# Side-chain swaps in a minibinder against the RimM PRC barrel domain

The target is the PRC barrel domain of ribosome maturation factor RimM from Wolbachia pipientis wMel: EDEFYQSDLVDMEVRLKSNELYGYVKSVYNFGSGDILEILVISTKKRIMLSFTKEIFPHINIKGRYIVLNIPEFID

The starting design is a 94-residue minibinder: SNALKARKLRKIKLILLRYLGEVVKYLKIKGVSSKKVREIFEGAIKAGLTVKAIRKVRREAKRYLRKNGIDLSRYGKFLDKVLDEIIDDIKDIQ

Computed backbone of the complex, before any changes:
Amino acid sequence: EDEFYQSDLVDMEVRLKSNELYGYVKSVYNFGSGDILEILVISTKKRIMLSFTKEIFPHINIKGRYIVLNIPEFID
Amino acid sequence: SNALKARKLRKIKLILLRYLGEVVKYLKIKGVSSKKVREIFEGAIKAGLTVKAIRKVRREAKRYLRKNGIDLSRYGKFLDKVLDEIIDDIKDIQ
Repeated sequence: EDEFYQSDLVDMEVRLKSNELYGYVKSVYNFGSGDILEILVISTKKRIMLSFTKEIFPHINIKGRYIVLNIPEFID
Repeated sequence: SNALKARKLRKIKLILLRYLGEVVKYLKIKGVSSKKVREIFEGAIKAGLTVKAIRKVRREAKRYLRKNGIDLSRYGKFLDKVLDEIIDDIKDIQ
């Protein structure tokens, strides 16, 4: 089940609430307190690690292959 | 400018502290004290967030985790990625 969630999320688009493309999910980690997503940010070509929570990612569209990011304050 | 550099360092500090939070959560699950890891991460901030300071964080954090029986096969790889990203950010400021 953890493996299933990881394969579902890798390569999904990360979009802002405005529907603007922000980046892509590159990896998923889980060490017991939930998933942590590694995201490649298109504008900077850098990677960031964000906890996969409803607060940070309020919406997931599996069929559309994207997730919606609510950018945390500490990044902006 | 100095203002831009200070803003970038503040962002790096916040990112490092967020990753400290993730390490603390992991240690709590494993029943291991987080005091030493907090000291290690805070020490890098006090040292001015240099590449050398972050490399020291990596060495000392891994040593502490290993001493406490933490499997570093996956978690050490995660730590390496996080700290490598921070090192790259520091190098971009320099």

The target site combines strand residues, including Tyr29, Ile36, Glu38 and Lys46 through Ser51, with loop residues such as Phe31 and Phe74. The binder meets it with helices 1 and 4. All structures and outcomes here are computed, and none is measured. Every swap is made in the binder, on the best design so far, called the current lead.

Round 1. Tyr19Ile replaces a helix 1 ring that rests on target Met49 and hydrogen-bonds to its backbone, while Asp89Glu lengthens a helix 4 acid paired with target Lys46. The prediction: a worse binder. The variant cannot be placed reliably on the target. Isoleucine lacks tyrosine's hydroxyl, a plausible cost, but the two effects are not separated.

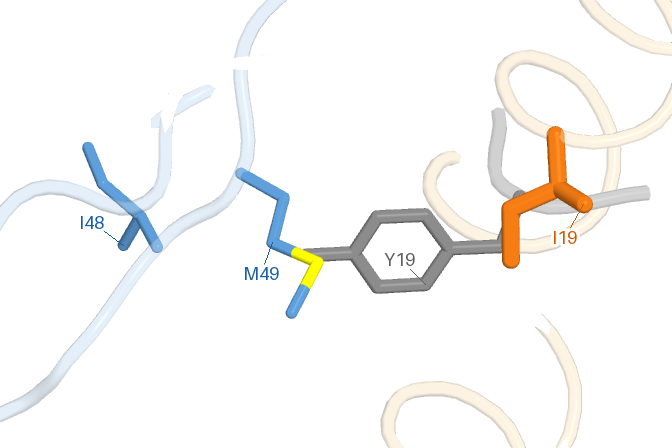
Tyr19Ile beside target Ile48 and Met49, with the old side chain gray, the new one orange and target residues blue. Throughout, dashed lines are the polar contacts of just the one model drawn; some don't hold up in repeat predictions, and the text doesn't count them.

Round 2. Phe78Ile and Glu85Pro alter helix 4, where Phe78 lies against target Tyr29, Phe31, Ile36 and Met49, and Glu85 touches target Ile48. In the model, the pair appears to impair binding. No dependable bound structure emerges. Isoleucine may cover the hydrophobic patch poorly, and proline, lacking a backbone amide hydrogen, may disrupt the helix.

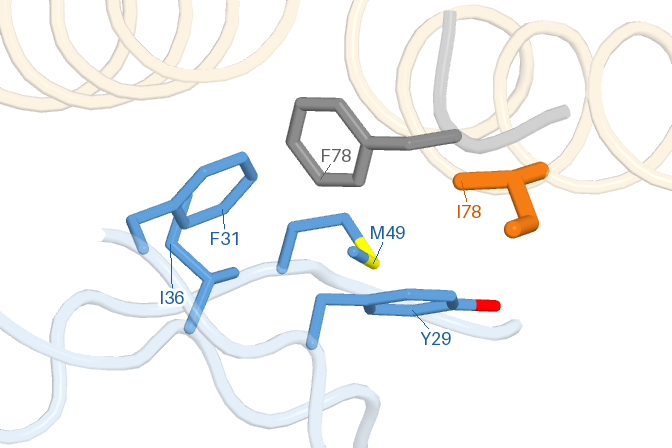
Phe78Ile with target Tyr29, Phe31, Ile36 and Met49.

Round 3. Arg18Tyr replaces a helix 1 arginine that touches target Leu50 and Phe74 and hydrogen-bonds to the target backbone at Met49. It yields a binder predicted to grip far more firmly, which becomes the current lead. Tyr18 keeps both packing partners and hydrogen-bonds to the backbone and side chain of target Ser51, while binder Arg74 gains contact with target Phe31. A rigid ring with a polar tip probably suits this mixed surface better than a flexible, charged chain.

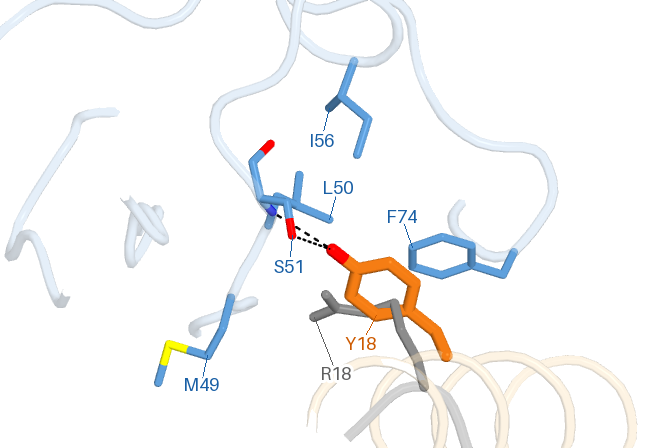
Arg18Tyr with target Met49, Leu50, Ser51, Ile56 and Phe74.

Round 4. Tyr18Glu removes that ring from target Leu50, Ser51 and Phe74, and Lys77Glu reverses the charge of a helix 4 residue with no lasting target contact. The computed result: a worse binder. Glu18 retains only target Phe74, while Glu77 leans on and hydrogen-bonds to target Tyr29. The losses at position 18 probably outweigh the gains elsewhere.

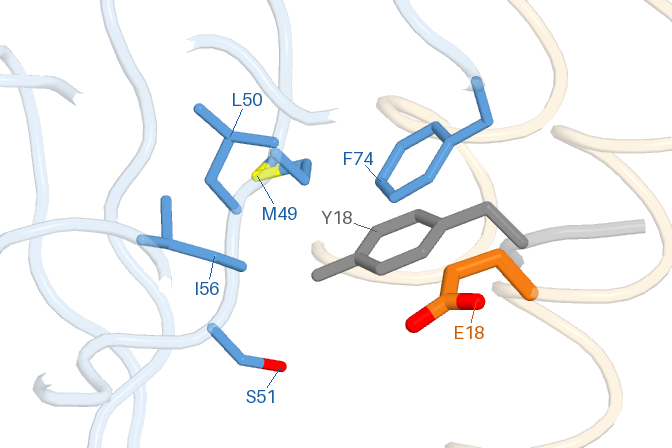
Tyr18Glu beside target Leu50, Ser51 and Phe74.

Round 5. Leu14Phe enlarges a helix 1 contact with target Phe74, and Lys81Arg changes a helix 4 residue that engages target Tyr29, Glu38 and Met49. Together they appear to weaken predicted binding. Both new residues keep those partners, but Arg81 sits close to target Arg47, and binder Lys11 loses its hydrogen bond to the target backbone at Glu73. Repulsion between the arginines or a poorer fit at position 14 could be responsible.

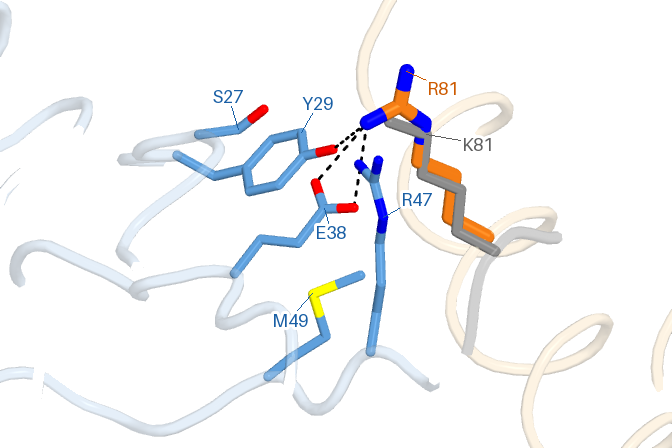
Lys81Arg with target Ser27, Tyr29, Glu38, Arg47 and Met49.

Round 6. Ile15Lys puts a charge at another helix 1 position touching target Phe74. The resulting binder is expected to grip about as firmly as the current lead, and is not kept. Lys15 still touches the ring, presumably through its hydrocarbon stem. Binder Arg7 and Arg10 gain salt bridges to target Asp76 and Glu73, respectively, without evident net benefit.

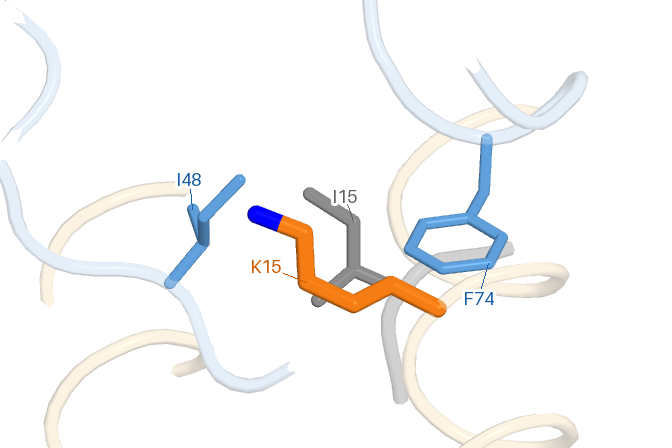
Ile15Lys beside target Ile48 and Phe74.

Round 7. Tyr75Gln replaces a helix 4 ring that rests against target Phe31. The prediction: a far worse binder. Gln75 keeps this contact and adds a hydrogen bond to the same residue's backbone, but binder Ile29 and Arg74 lose target Gly32 and Phe31, respectively. An aromatic side chain here probably supports packing along the target loop in a way the extra bond cannot replace.

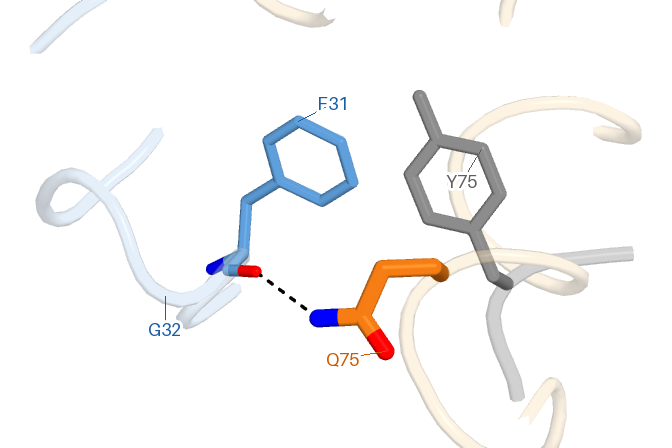
Tyr75Gln with target Phe31 and Gly32.

Round 8. Tyr18Glu, at the contact with target Leu50, Ser51 and Phe74, is paired with Lys67Glu, at a helix 3 position with no stable target partner. The pair appears to impair modelled binding severely. The bound arrangement is too uncertain to assign contacts. Loss of the ring is a likely contributor, although the charge reversal may also matter indirectly.

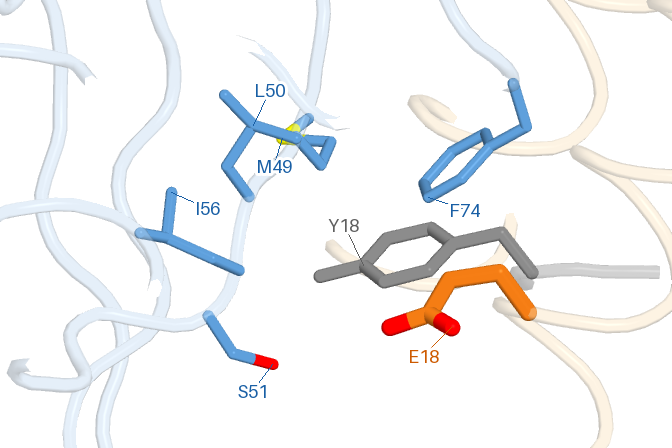
Tyr18Glu with target Met49, Leu50, Ser51, Ile56 and Phe74.

Round 9. The same Tyr18Glu swap accompanies Ile29Leu, which reshapes the helix 1 residue lying on target Gly32 and Ser33. This yields a binder predicted to grip far less firmly than the current lead. It has no well-defined position on the target. All the Glu18 variants fare poorly, which implicates that swap, though none tests it alone.

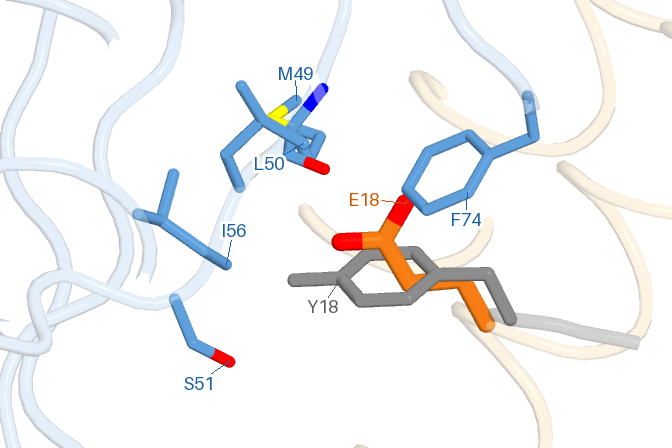
Tyr18Glu near target Leu50, Ser51, Ile56 and Phe74.

Round 10. Lys11Arg changes the helix 1 residue bonded to the target backbone at Glu73, and Phe78Leu removes the ring facing target Tyr29, Phe31, Ile36 and Met49. The modelled outcome: a far worse binder. Its contacts cannot be read with confidence. As in round 2, an aliphatic residue may be a poor substitute for Phe78, but Arg11 could share the blame.

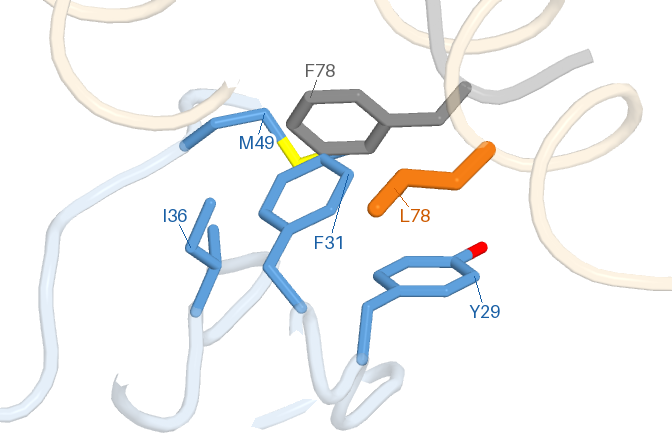
Phe78Leu with target Tyr29, Phe31, Ile36 and Met49.

Round 11. Arg74Lys shortens a helix 4 residue that touches target Phe31 and hydrogen-bonds to the target backbone at Asn30. It appears to have essentially no effect on predicted binding, and the current lead stands. Lys74 only grazes target Phe31, suggesting that the arginine's contacts contribute little.

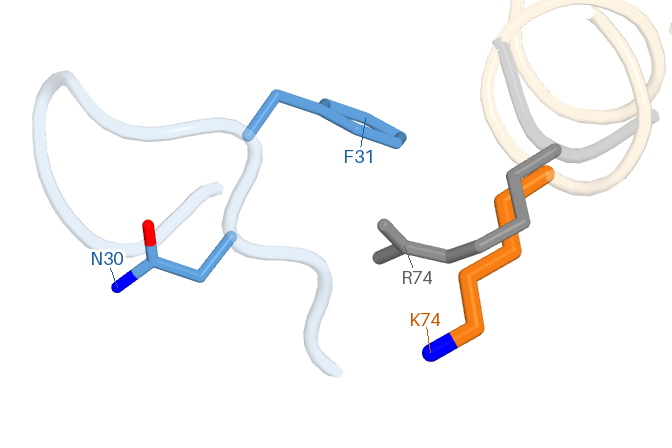
Arg74Lys beside target Asn30 and Phe31.

Round 12. Tyr19Leu removes the tyrosine bonded to target Met49, and Glu85Ile replaces an acid that touches target Arg47 in the current lead. They yield a binder expected to grip less firmly. Ile85 reaches target Arg47 and Ile48, but Leu19 makes no persistent contact, and binder Tyr18 loses target Leu50 and its bond to the target Ser51 backbone. Tyr19 may therefore help seat its neighbour as well as holding the strand itself.

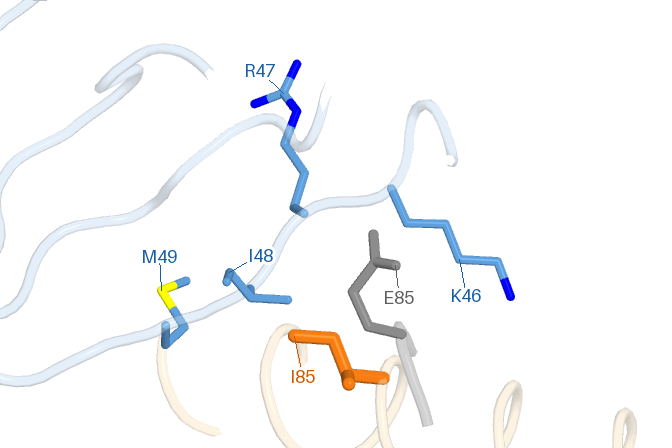
Glu85Ile with target Lys46, Arg47, Ile48 and Met49.

Round 13. Leu14Ile moves the branch point of a side chain resting on target Phe74. The prediction: a worse binder. Ile14 keeps that contact, while binder Lys11 loses its bond to target Glu73. The same bond disappears without penalty in round 11, so the contacts do not explain this result.

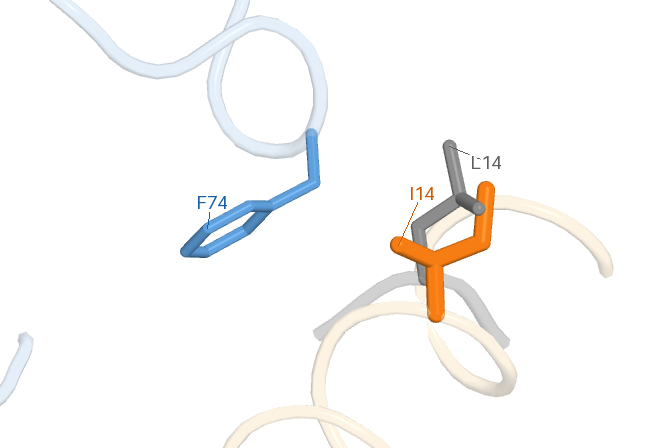
Leu14Ile beside target Phe74.

Round 14. Val82Ile enlarges a helix 4 residue touching target Met49, and Glu85Ile again replaces the acid against target Arg47. The pair appears to improve computed binding, and both swaps pass into the current lead. Ile82 stays on target Met49, Ile85 spans target Arg47 and Ile48, and binder Glu22 gains contact with target Ile36. Fuller nonpolar coverage of the strand is a likely reason, though neither swap can be credited alone.

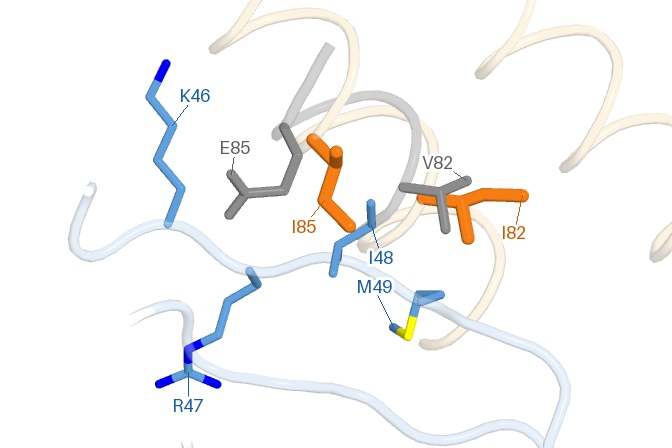
Glu85Ile and Val82Ile with target Lys46, Arg47, Ile48 and Met49.

Round 15. Lys11Asn shortens a residue that now only brushes target Phe74 and Asp76, and Ile82Val restores the smaller side chain at target Met49. The computed result: a far worse binder. No trustworthy complex is obtained. Because Lys11 makes little contact and earlier leads accommodate Val82, the known contacts do not account for so large a drop.

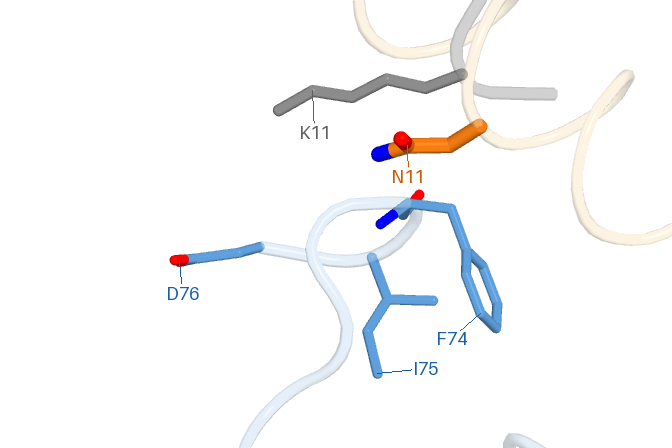
Lys11Asn, with the variant laid onto the earlier design's pose, beside target Phe74, Ile75 and Asp76.

Round 16. Tyr75Val and Phe78Leu remove two rings that meet target Phe31, the second also covering target Tyr29, Ile36 and Met49. In the model, they appear to impair binding greatly. Val75 scarcely reaches target Phe31, Leu78 and binder Ile82 lose target Met49, and binder Lys81 loses its hydrogen bond to target Tyr29. The smaller side chains probably leave this hydrophobic patch underfilled.

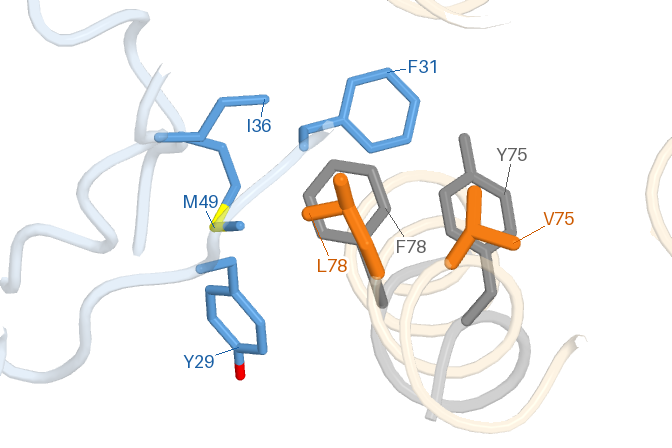
Phe78Leu and Tyr75Val with target Tyr29, Phe31, Ile36 and Met49.

Round 17. Tyr75Phe takes the hydroxyl off the ring at target Phe31, and Lys77Glu replaces a lysine with no regular target partner. They yield a binder predicted to grip more firmly, which becomes the current lead. Phe75 keeps its contact, Glu77 touches and hydrogen-bonds to target Tyr29, and binder Lys81 also settles against that ring. The hydroxyl at position 75 seems dispensable, and closer engagement of target Tyr29 may help, but the swaps are not tested separately.

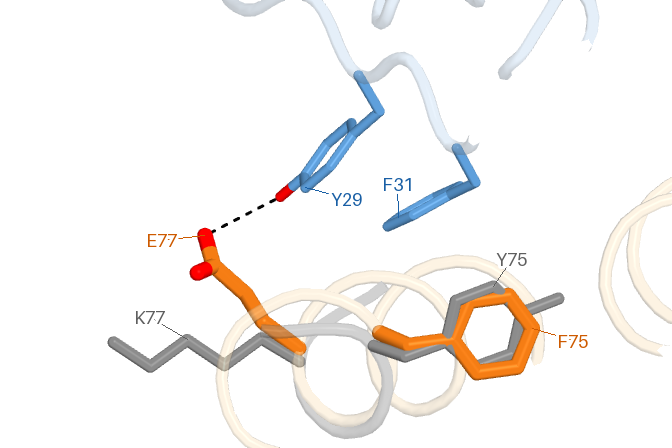
Tyr75Phe and Lys77Glu with target Tyr29 and Phe31.

Round 18. Tyr19Trp enlarges the ring bonded to target Met49, and Ile85Val trims the residue on target Arg47 and Ile48. The prediction: a worse binder. Trp19 touches target Ile36, Met49 and Leu50 but lacks the backbone hydrogen bond, and Val85 makes only glancing contact. Binder Leu14 loses target Phe74, and binder Tyr18 loses the same contacts as in round 12. The bulkier ring may displace helix 1, with thinner packing at position 85 possibly adding to the cost.

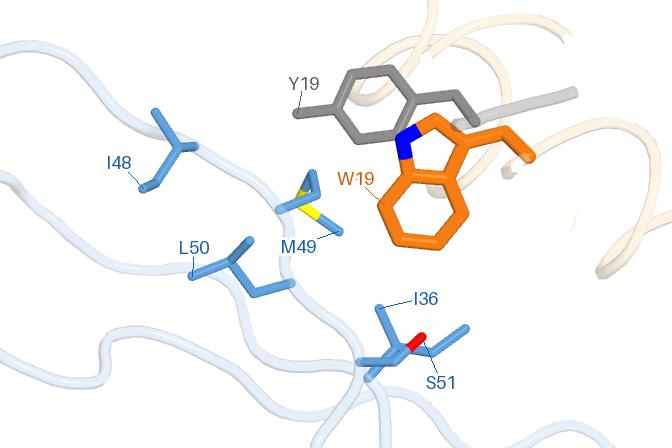
Tyr19Trp with target Ile36, Ile48, Met49, Leu50 and Ser51.

The best design overall comes from round 17 and is predicted to bind far better than the start. It carries Arg18Tyr, Tyr75Phe, Lys77Glu, Val82Ile and Glu85Ile, and its interface is modelled with confidence.

Its sequence is: SNALKARKLRKIKLILLYYLGEVVKYLKIKGVSSKKVREIFEGAIKAGLTVKAIRKVRREAKRYLRKNGIDLSRFGEFLDKILDIIIDDIKDIQ

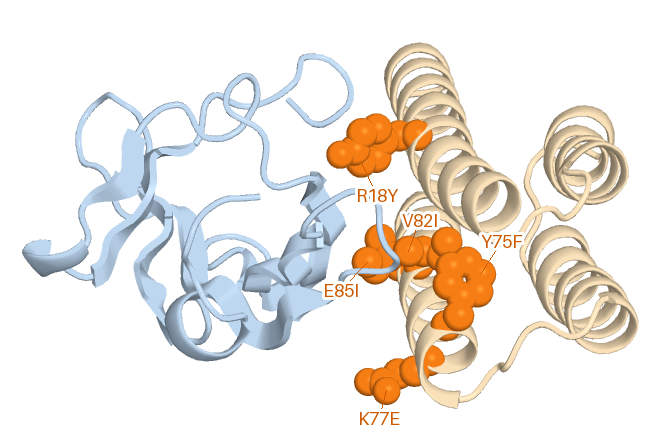
The whole final complex, with the target pale blue, the binder pale orange and the side chains that differ from the start as orange spheres.

On binder helix 1, the predictions favor neighbouring tyrosines that combine packing with hydrogen bonds to the target backbone. Tyr18, facing target Leu50, Ser51 and Phe74, provides the only gain traced to a single swap. Tyr19 holds target Met49, and every variant replacing it fares worse, although each carries a second swap. Beside target Phe74, leucine is preferred at binder position 14, while position 15 accepts isoleucine or lysine.

On helix 4, they favor aromatic rings at positions 75 and 78, over target Phe31 and the adjoining hydrophobic patch, and a pair of isoleucines at 82 and 85 along target Arg47 to Met49. Polar contacts complete the best design: binder Glu77 and Lys81 engage target Tyr29, Lys81 also pairs with target Glu38, and binder Asp89 and Asp92 pair with target Lys46.

The predictions argue against glutamine at binder position 75 and isoleucine at 14. On the weaker evidence of paired swaps, they also disfavor glutamate at 18, aliphatic residues or tryptophan at 19, smaller aliphatic residues at 75 and 78, proline within helix 4, and arginine at 81, close to the positive charge of target Arg47.